Substitutions in a minibinder against thioredoxin

The target is a thioredoxin from Gammaproteobacteria: MTPRHLLTPLLSLALMTGGLTFTAASLAPTTAHADSNLTGAGMQGQQRPDFTLHDLEGESRHISEWDERVVLLNFWATWCPPCVREMPLFVDMQEEYEEQGLTIVAVAIDEHQAVSDFLDTYGVNFPVLIGEDDAMDVASEYGNRFGSLPYSVLLDRDGKVRYIHAGELKRDTLEREMKPLL

The starting design is a 64-residue minibinder: QSRYERFFERNPPLILENFKYEGVPDPEALVEAIRNPERAREALREYARETGSPFARFLLRLLQ

Folding the sequences together gives this model.
Amino acid sequence: MTPRHLLTPLLSLALMTGGLTFTAASLAPTTAHADSNLTGAGMQGQQRPDFTLHDLEGESRHISEWDERVVLLNFWATWCPPCVREMPLFVDMQEEYEEQGLTIVAVAIDEHQAVSDFLDTYGVNFPVLIGEDDAMDVASEYGNRFGSLPYSVLLDRDGKVRYIHAGELKRDTLEREMKPLL
Amino acid sequence: QSRYERFFERNPPLILENFKYEGVPDPEALVEAIRNPERAREALREYARETGSPFARFLLRLLQ
Repeated sequence: MTPRHLLTPLLSLALMTGGLTFTAASLAPTTAHADSNLTGAGMQGQQRPDFTLHDLEGESRHISEWDERVVLLNFWATWCPPCVREMPLFVDMQEEYEEQGLTIVAVAIDEHQAVSDFLDTYGVNFPVLIGEDDAMDVASEYGNRFGSLPYSVLLDRDGKVRYIHAGELKRDTLEREMKPLL
Repeated sequence: QSRYERFFERNPPLILENFKYEGVPDPEALVEAIRNPERAREALREYARETGSPFARFLLRLLQ
């Protein structure tokens, strides 16, 4: 005969009330030096960070080479499936908007041979810079604190950050943000 | 701190998401197994050889 007095202890309830929620003191958060917005909204209107990376020919390229253009700065990798999915859109956009002042600058977080093979396959028609962990550090300076890919930053002709997109871009979104800056 | 260790420290969601994209059966276990650079080299070489993983090849470059 199993005793029913093994009904679980009301004593556990008493312990729950003893564990009052510690309402944190209402100290205002004062020093979130991490951006308040990891989508990069804290970067909006800011001057772009400077950086230098190599291209596939091994030449050092500084981001200021594209000053006075509207720049779509894209951080990507060949091992990133959503990055690969957006590349045909970027090829089309570069062709369509080149003469209006658009330059896509794609920063690969990848090894040289993989990127070189990819560019040939996809007919990439815009500047490609390459790095590894150093290129990911550049993305972090542009607000990519959690290392998501793809990550895109739209720069106006004065080098101000105008739009940041974490994740795969679509044509209608890119055109809406970019065309007013042309 | 090595290049590999810095990358791991700074990009935890990216690393996990990539192994999920590749269909790793237990991606959290793989990430834990390769956190230590000394253990990571052999595990990543075997995984890359077995799967052709482009992400594993990229991580191996950081271990060079």

One side of the target site is largely nonpolar, formed by W79, P81, P82, I109 and M136. The other is acidic, with D110, E111, E132, D133 and D137. In the starting binder, L14, N18, P54, F55 and F58 surround target W79, while R3, R6, R10, R57 and R61 form salt bridges with the acidic side.

All structures and binding effects described here are computed, and none is measured. Each design is made from, and compared with, the best one so far, called the template. Substitutions are always in the binder.

Problem 1. True or false: relative to the starting template, F58K with R61K is predicted to favor binding. Solution. False; the pair is predicted to disfavor it strongly. In the template, F58 rests against target W79, I109, D110 and E132, while R61 touches target E111 and forms a salt bridge with E132. The new design cannot be placed reliably on the target. Lysine keeps the charge at 61 but replaces a broad aromatic face at 58, which makes F58K the likelier cause, although the two effects are not separated.

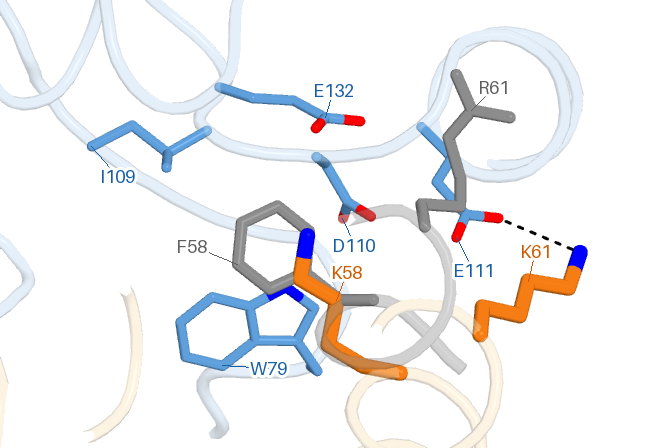
F58K and R61K beside target W79, I109, D110, E111 and E132, with old side chains in gray, new ones in orange and target residues in blue. Each close-up shows one of several predicted models, with close polar atoms joined by dashes; only those that persist from model to model count as bonds in the text.

Problem 2. Rate R57L as positive, negative or null for predicted affinity. Solution. Negative, most likely. R57 forms a salt bridge with target E111, whereas leucine finds no lasting partner. Binder F58 also loses its contact with target E132, and binder L62 with target D133. Removing a positive charge beside the acidic patch appears to loosen this stretch of helix 5.

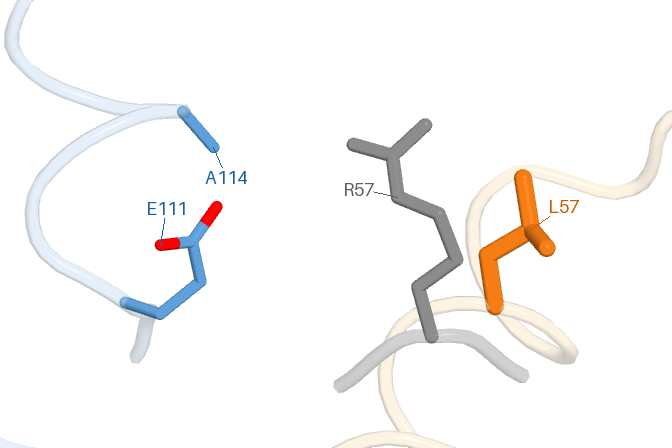
R57L with target E111 and A114.

Problem 3. Is R10K with P54K expected to be affinity-enhancing or affinity-reducing? Solution. It is expected to be sharply reducing. The template's R10 pairs with target D137, and its P54 lies against target W79. No dependable binding arrangement emerges for the new design, so the contacts cannot show which lysine is responsible or whether it takes both.

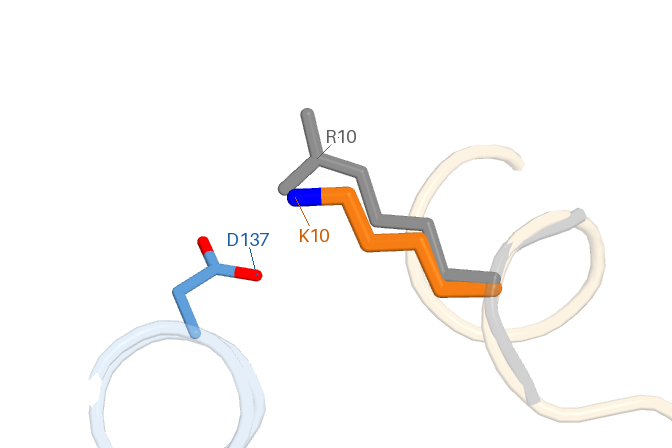
R10K near target D137, with the variant laid onto the template's pose.

Problem 4. Does F55I with F58I damage the modelled interface? Solution. Yes, binding is predicted to suffer badly. Both phenylalanines press on target W79, and F58 also reaches target I109, D110 and E132. With the isoleucines, the binder's position becomes uncertain. Hydrophobicity alone seems insufficient here: a branched aliphatic side chain lacks the reach and flat face that a ring presents to tryptophan. Either substitution could account for the loss.

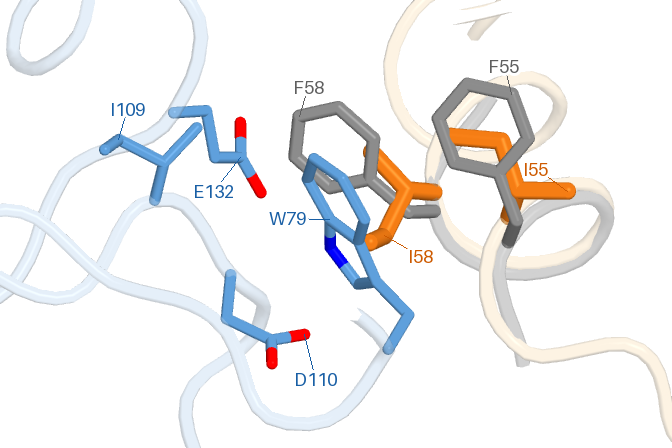
F55I and F58I near target W79, I109, D110 and E132, with the variant laid onto the template's pose.

Problem 5. Would a design with R10K alone be predicted to bind more weakly than the template, or more strongly? Solution. More strongly, most likely. Lysine keeps the salt bridge that arginine makes with target D137, so the contacts do not explain the gain. The result does suggest that the loss in design 3 comes from P54K, alone or in that pairing. R10K is carried forward in the new template.

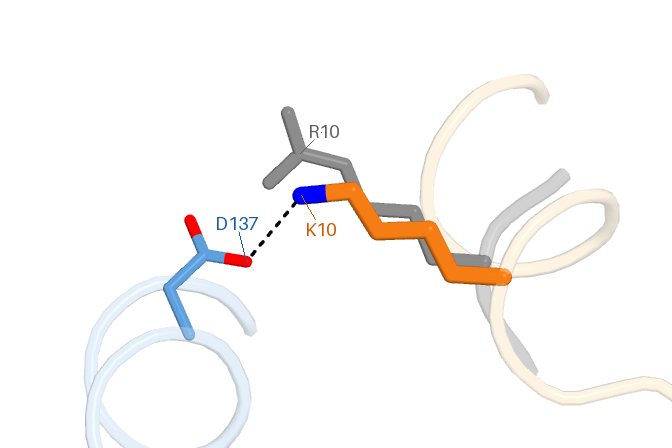
R10K beside target D137.

Problem 6. Assume L14F and F58Y are introduced. Is binding predicted to drop? Solution. Yes, it is predicted to drop steeply. L14, on helix 2, sits against target W79 and L149, and F58 fits among target W79, I109, D110 and E132. The variant has no trustworthy placement. Both substitutions add bulk near the same tryptophan, so crowding is plausible, as is a cost for burying the tyrosine hydroxyl.

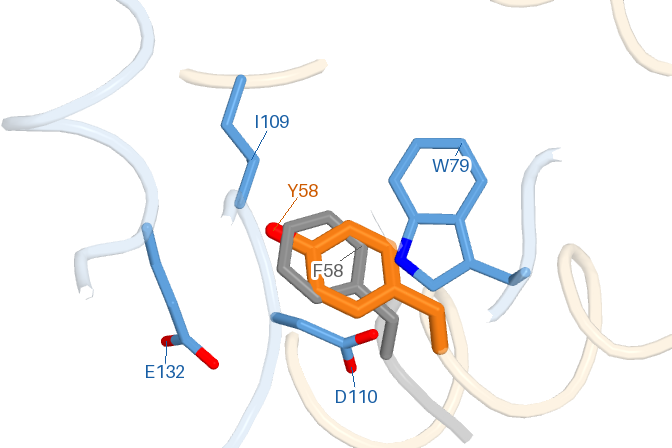
F58Y among target W79, I109, D110 and E132.

Problem 7. True or false: relative to the template, L14A with L62M is expected to favor binding. Solution. False; binding is expected to be far poorer. In the template, L14 covers part of target W79 and L149, and L62 leans on target D133. Where the new design would sit is unclear. Alanine removes most of a nonpolar side chain, a more drastic change than leucine to methionine, but the share of each is unknown.

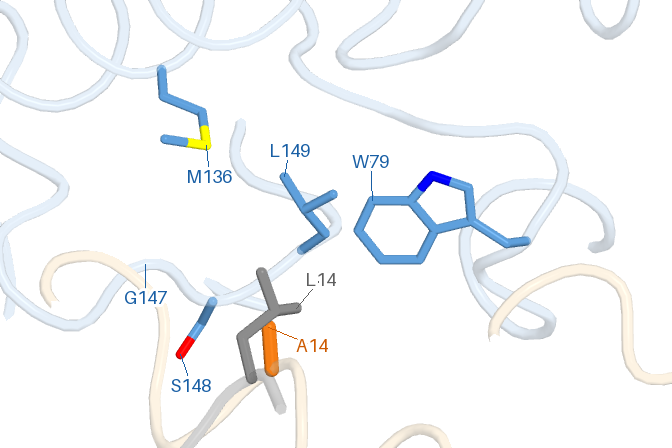
L14A with target W79, M136, G147, S148 and L149.

Problem 8. Is N18Q positive, negative or null for computed affinity? Solution. Strongly negative, most likely. N18 touches target W79, and the longer glutamine keeps that contact while adding a hydrogen bond to the W79 backbone. Elsewhere, target D133 loses its salt bridge with binder R3 and its contact with binder L62. In this template, the new bond may come at the expense of the fit on the acidic side.

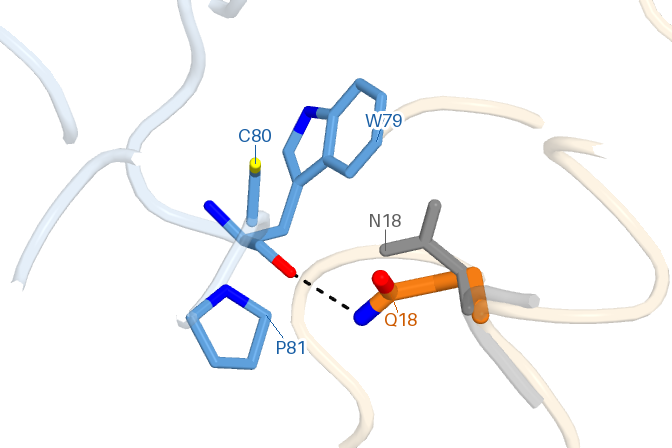
N18Q beside target W79, C80 and P81.

Problem 9. Should Y21F with L62H be expected to enhance affinity or reduce it? Solution. A large reduction is expected. Y21, on helix 2, lies over target P81 and P82, while L62 meets target D133. The variant settles into no convincing position, leaving its contacts unknown. Loss of the hydroxyl at 21, a polar ring at 62, or both could be responsible.

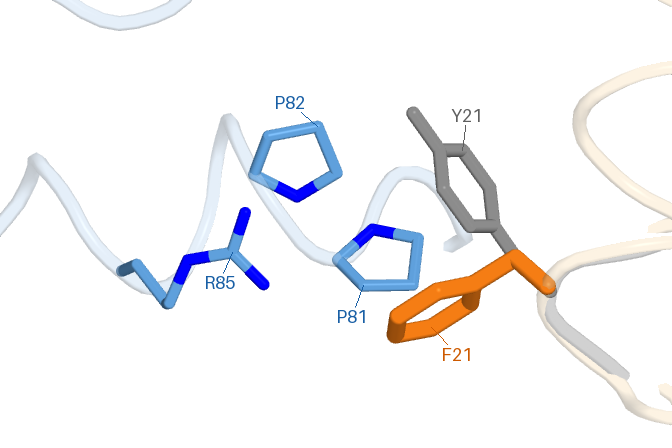
Y21F near target P81, P82 and R85, with the variant laid onto the template's pose.

Problem 10. Can you tell whether N11Y with Y21R damages the predicted interface? Solution. It does not; binding is predicted to benefit. N11, in a binder loop, touches only target M136. Tyrosine keeps that contact, reaches target G147, and forms hydrogen bonds with the M136 backbone and with target D137. At 21, arginine stays on target P81 but gives up P82, and binder L14 leaves target L149. The added contacts make Y11 the more plausible source of the gain, though it is not tested alone. Both substitutions enter the template.

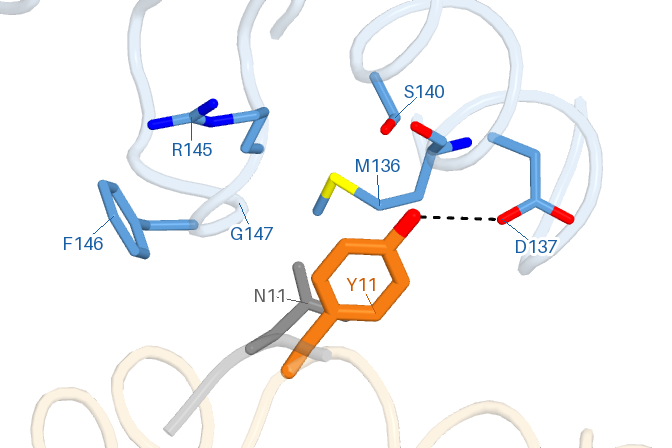
N11Y with target M136, D137, S140, R145, F146 and G147.

Problem 11. Would the design with N18Q and R57L be expected to bind more weakly or more strongly than the template? Solution. More weakly, by prediction. Q18 touches target W79 as asparagine does, this time without a backbone hydrogen bond, and binder R21 loses contact with target P81. Position 57 has no persistent target partner in either this template or the variant, so a broken salt bridge is not the evident cause. Less positive charge near the acidic patch might still matter.

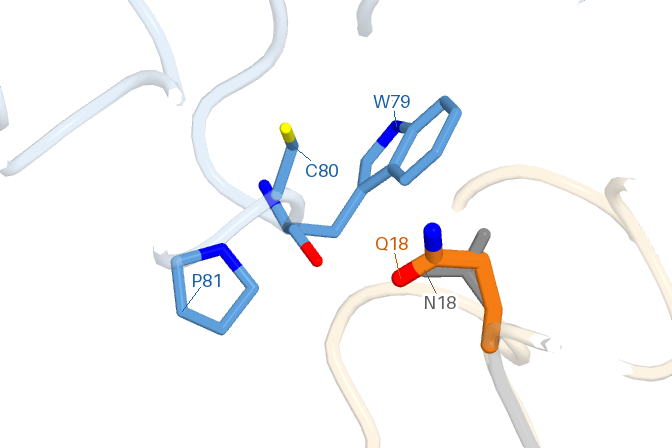
N18Q near target W79, C80 and P81, with the old binder laid onto the new pose.

Problem 12. Suppose N18Q and P54K are introduced together. Is binding predicted to drop? Solution. No, it is predicted to rise. Q18 keeps the contact with target W79 and adds a hydrogen bond to its backbone. K54 spans target T78 and W79, where proline reaches only W79. Each substitution appears in an earlier unfavorable design, so their value seems to depend on context, perhaps on each other or on binder Y11 and R21. This design becomes the template.

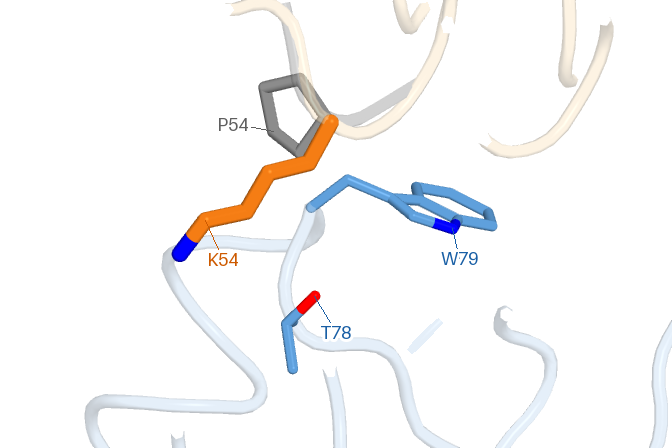
P54K near target T78 and W79, with the old binder laid onto the new pose.

Problem 13. True or false: relative to the template, E46I is predicted to favor binding. Solution. False; predicted binding is essentially unaffected. Position 46 lies on helix 4, where neither glutamate nor isoleucine holds a contact with the target. That probably explains why so large a change in chemistry matters so little. The template keeps E46.

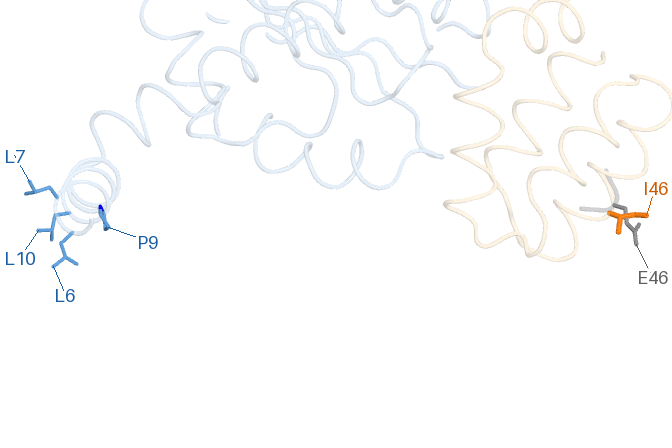
E46I with target L6, L7, P9 and L10.

Problem 14. Rate D26N with R61K as positive, negative or null for predicted affinity. Solution. Null, most likely. Binder loop position 26 has no regular target partner before or after. K61 still lies along target E111 and E132, but the arginine's salt bridge with E132 is gone and the binder shifts on the target. Retaining positive charge near these glutamates may be enough. Neither substitution is carried forward.

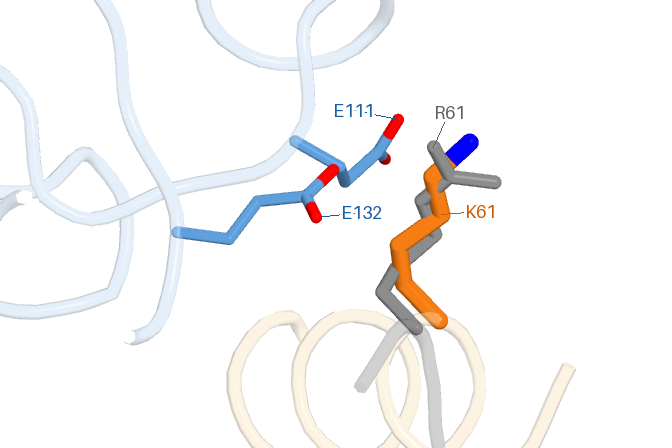
R61K beside target E111 and E132.

Problem 15. Is R61E expected to be affinity-enhancing or affinity-reducing? Solution. It is expected to be reducing. Glutamate still touches target E111 and E132, but it replaces a salt bridge with a negative charge close to both. Binder L14 also loses a contact with target G147. Since lysine is tolerated in design 14, repulsion is a more convincing explanation than the missing bridge alone.

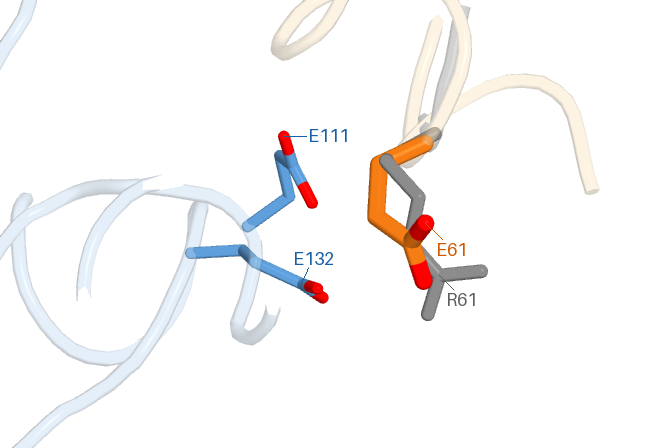
R61E beside target E111 and E132.

Problem 16. Does Y47N with K54L harm the modelled interface? Solution. Yes, binding is expected to suffer greatly. Leucine at 54 keeps the contact with target W79 but loses the one with T78. Position 47, on helix 4, does not engage the target as either residue, although replacing a large ring with asparagine could disturb the binder's own packing. The loss cannot be assigned to either substitution alone.

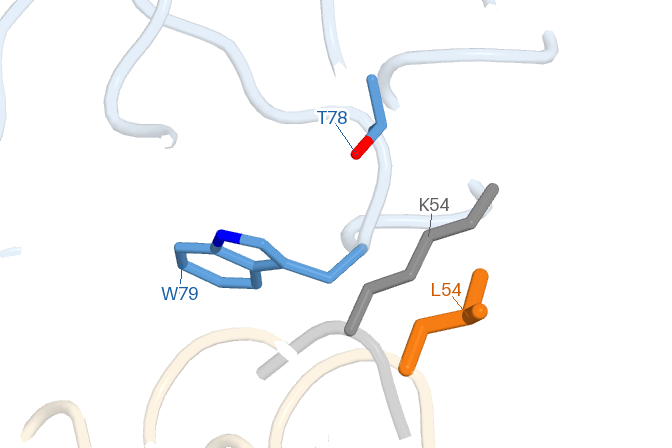
K54L with target T78 and W79.

Problem 17. Would a design with Y11N and K54P be predicted to bind more weakly than the template, or more strongly? Solution. Much more weakly, most likely. Both positions return to their starting residues. N11 still touches target M136 but lacks the tyrosine's hydrogen bonds and its contact with target G147, and P54 keeps target W79 but loses T78. The binder shifts, and its L14 regains target L149. The result supports Y11 and K54 as a pair without ranking them.

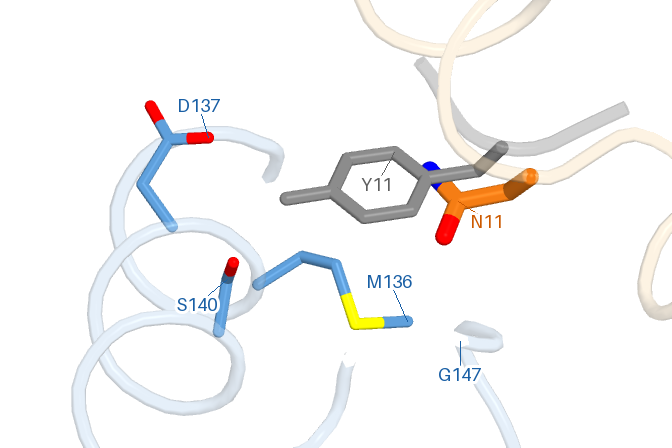
Y11N with target M136, D137, S140 and G147.

Problem 18. Assume F7V is introduced. Is binding predicted to drop? Solution. Yes, it is predicted to drop. Valine, on helix 1, touches target D133 and M136 just as phenylalanine does. Meanwhile binder F58 gains a contact with target M136, and binder L62 loses target D133. The smaller side chain probably fills this space less well, letting nearby residues rearrange. The template keeps F7.

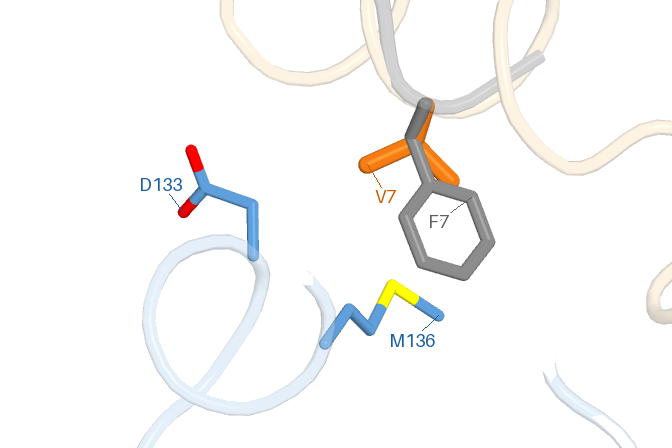
F7V beside target D133 and M136.

The best design overall is design 12, which carries R10K, N11Y, N18Q, Y21R and P54K. It is predicted to bind far better than the starting design, and its interface is modelled with confidence.

Its sequence is: QSRYERFFEKYPPLILEQFKREGVPDPEALVEAIRNPERAREALREYARETGSKFARFLLRLLQ

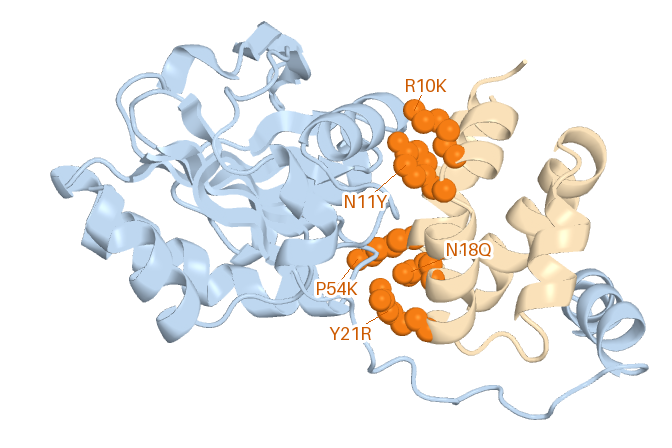
The whole final complex, with the target in pale blue, the binder in pale orange and the side chains that differ from the start as orange spheres.

The predictions favor a binder that closely surrounds target W79, with leucine at 14 and phenylalanines at 55 and 58. Every design that alters these positions fares far worse, although each carries two substitutions. Longer side chains at the edge of this patch, Q18 for the backbone of target W79 and K54 for target T78, are favored together in a binder that already has Y11 and R21, the latter resting on target P81. They should not be assumed to help separately.

Around target M136, the predictions favor aromatic residues: phenylalanine over valine at 7, and a tyrosine at 11 that can both pack and form hydrogen bonds. Along the acidic side they favor positive charge, with binder R3 facing target E132 and D133, K10 facing D137, R57 facing E111, and arginine or lysine at 61 beside E111 and E132. They argue against an acidic residue at 61, leucine at 57, and resizing the nonpolar residues at 14, 55 and 58.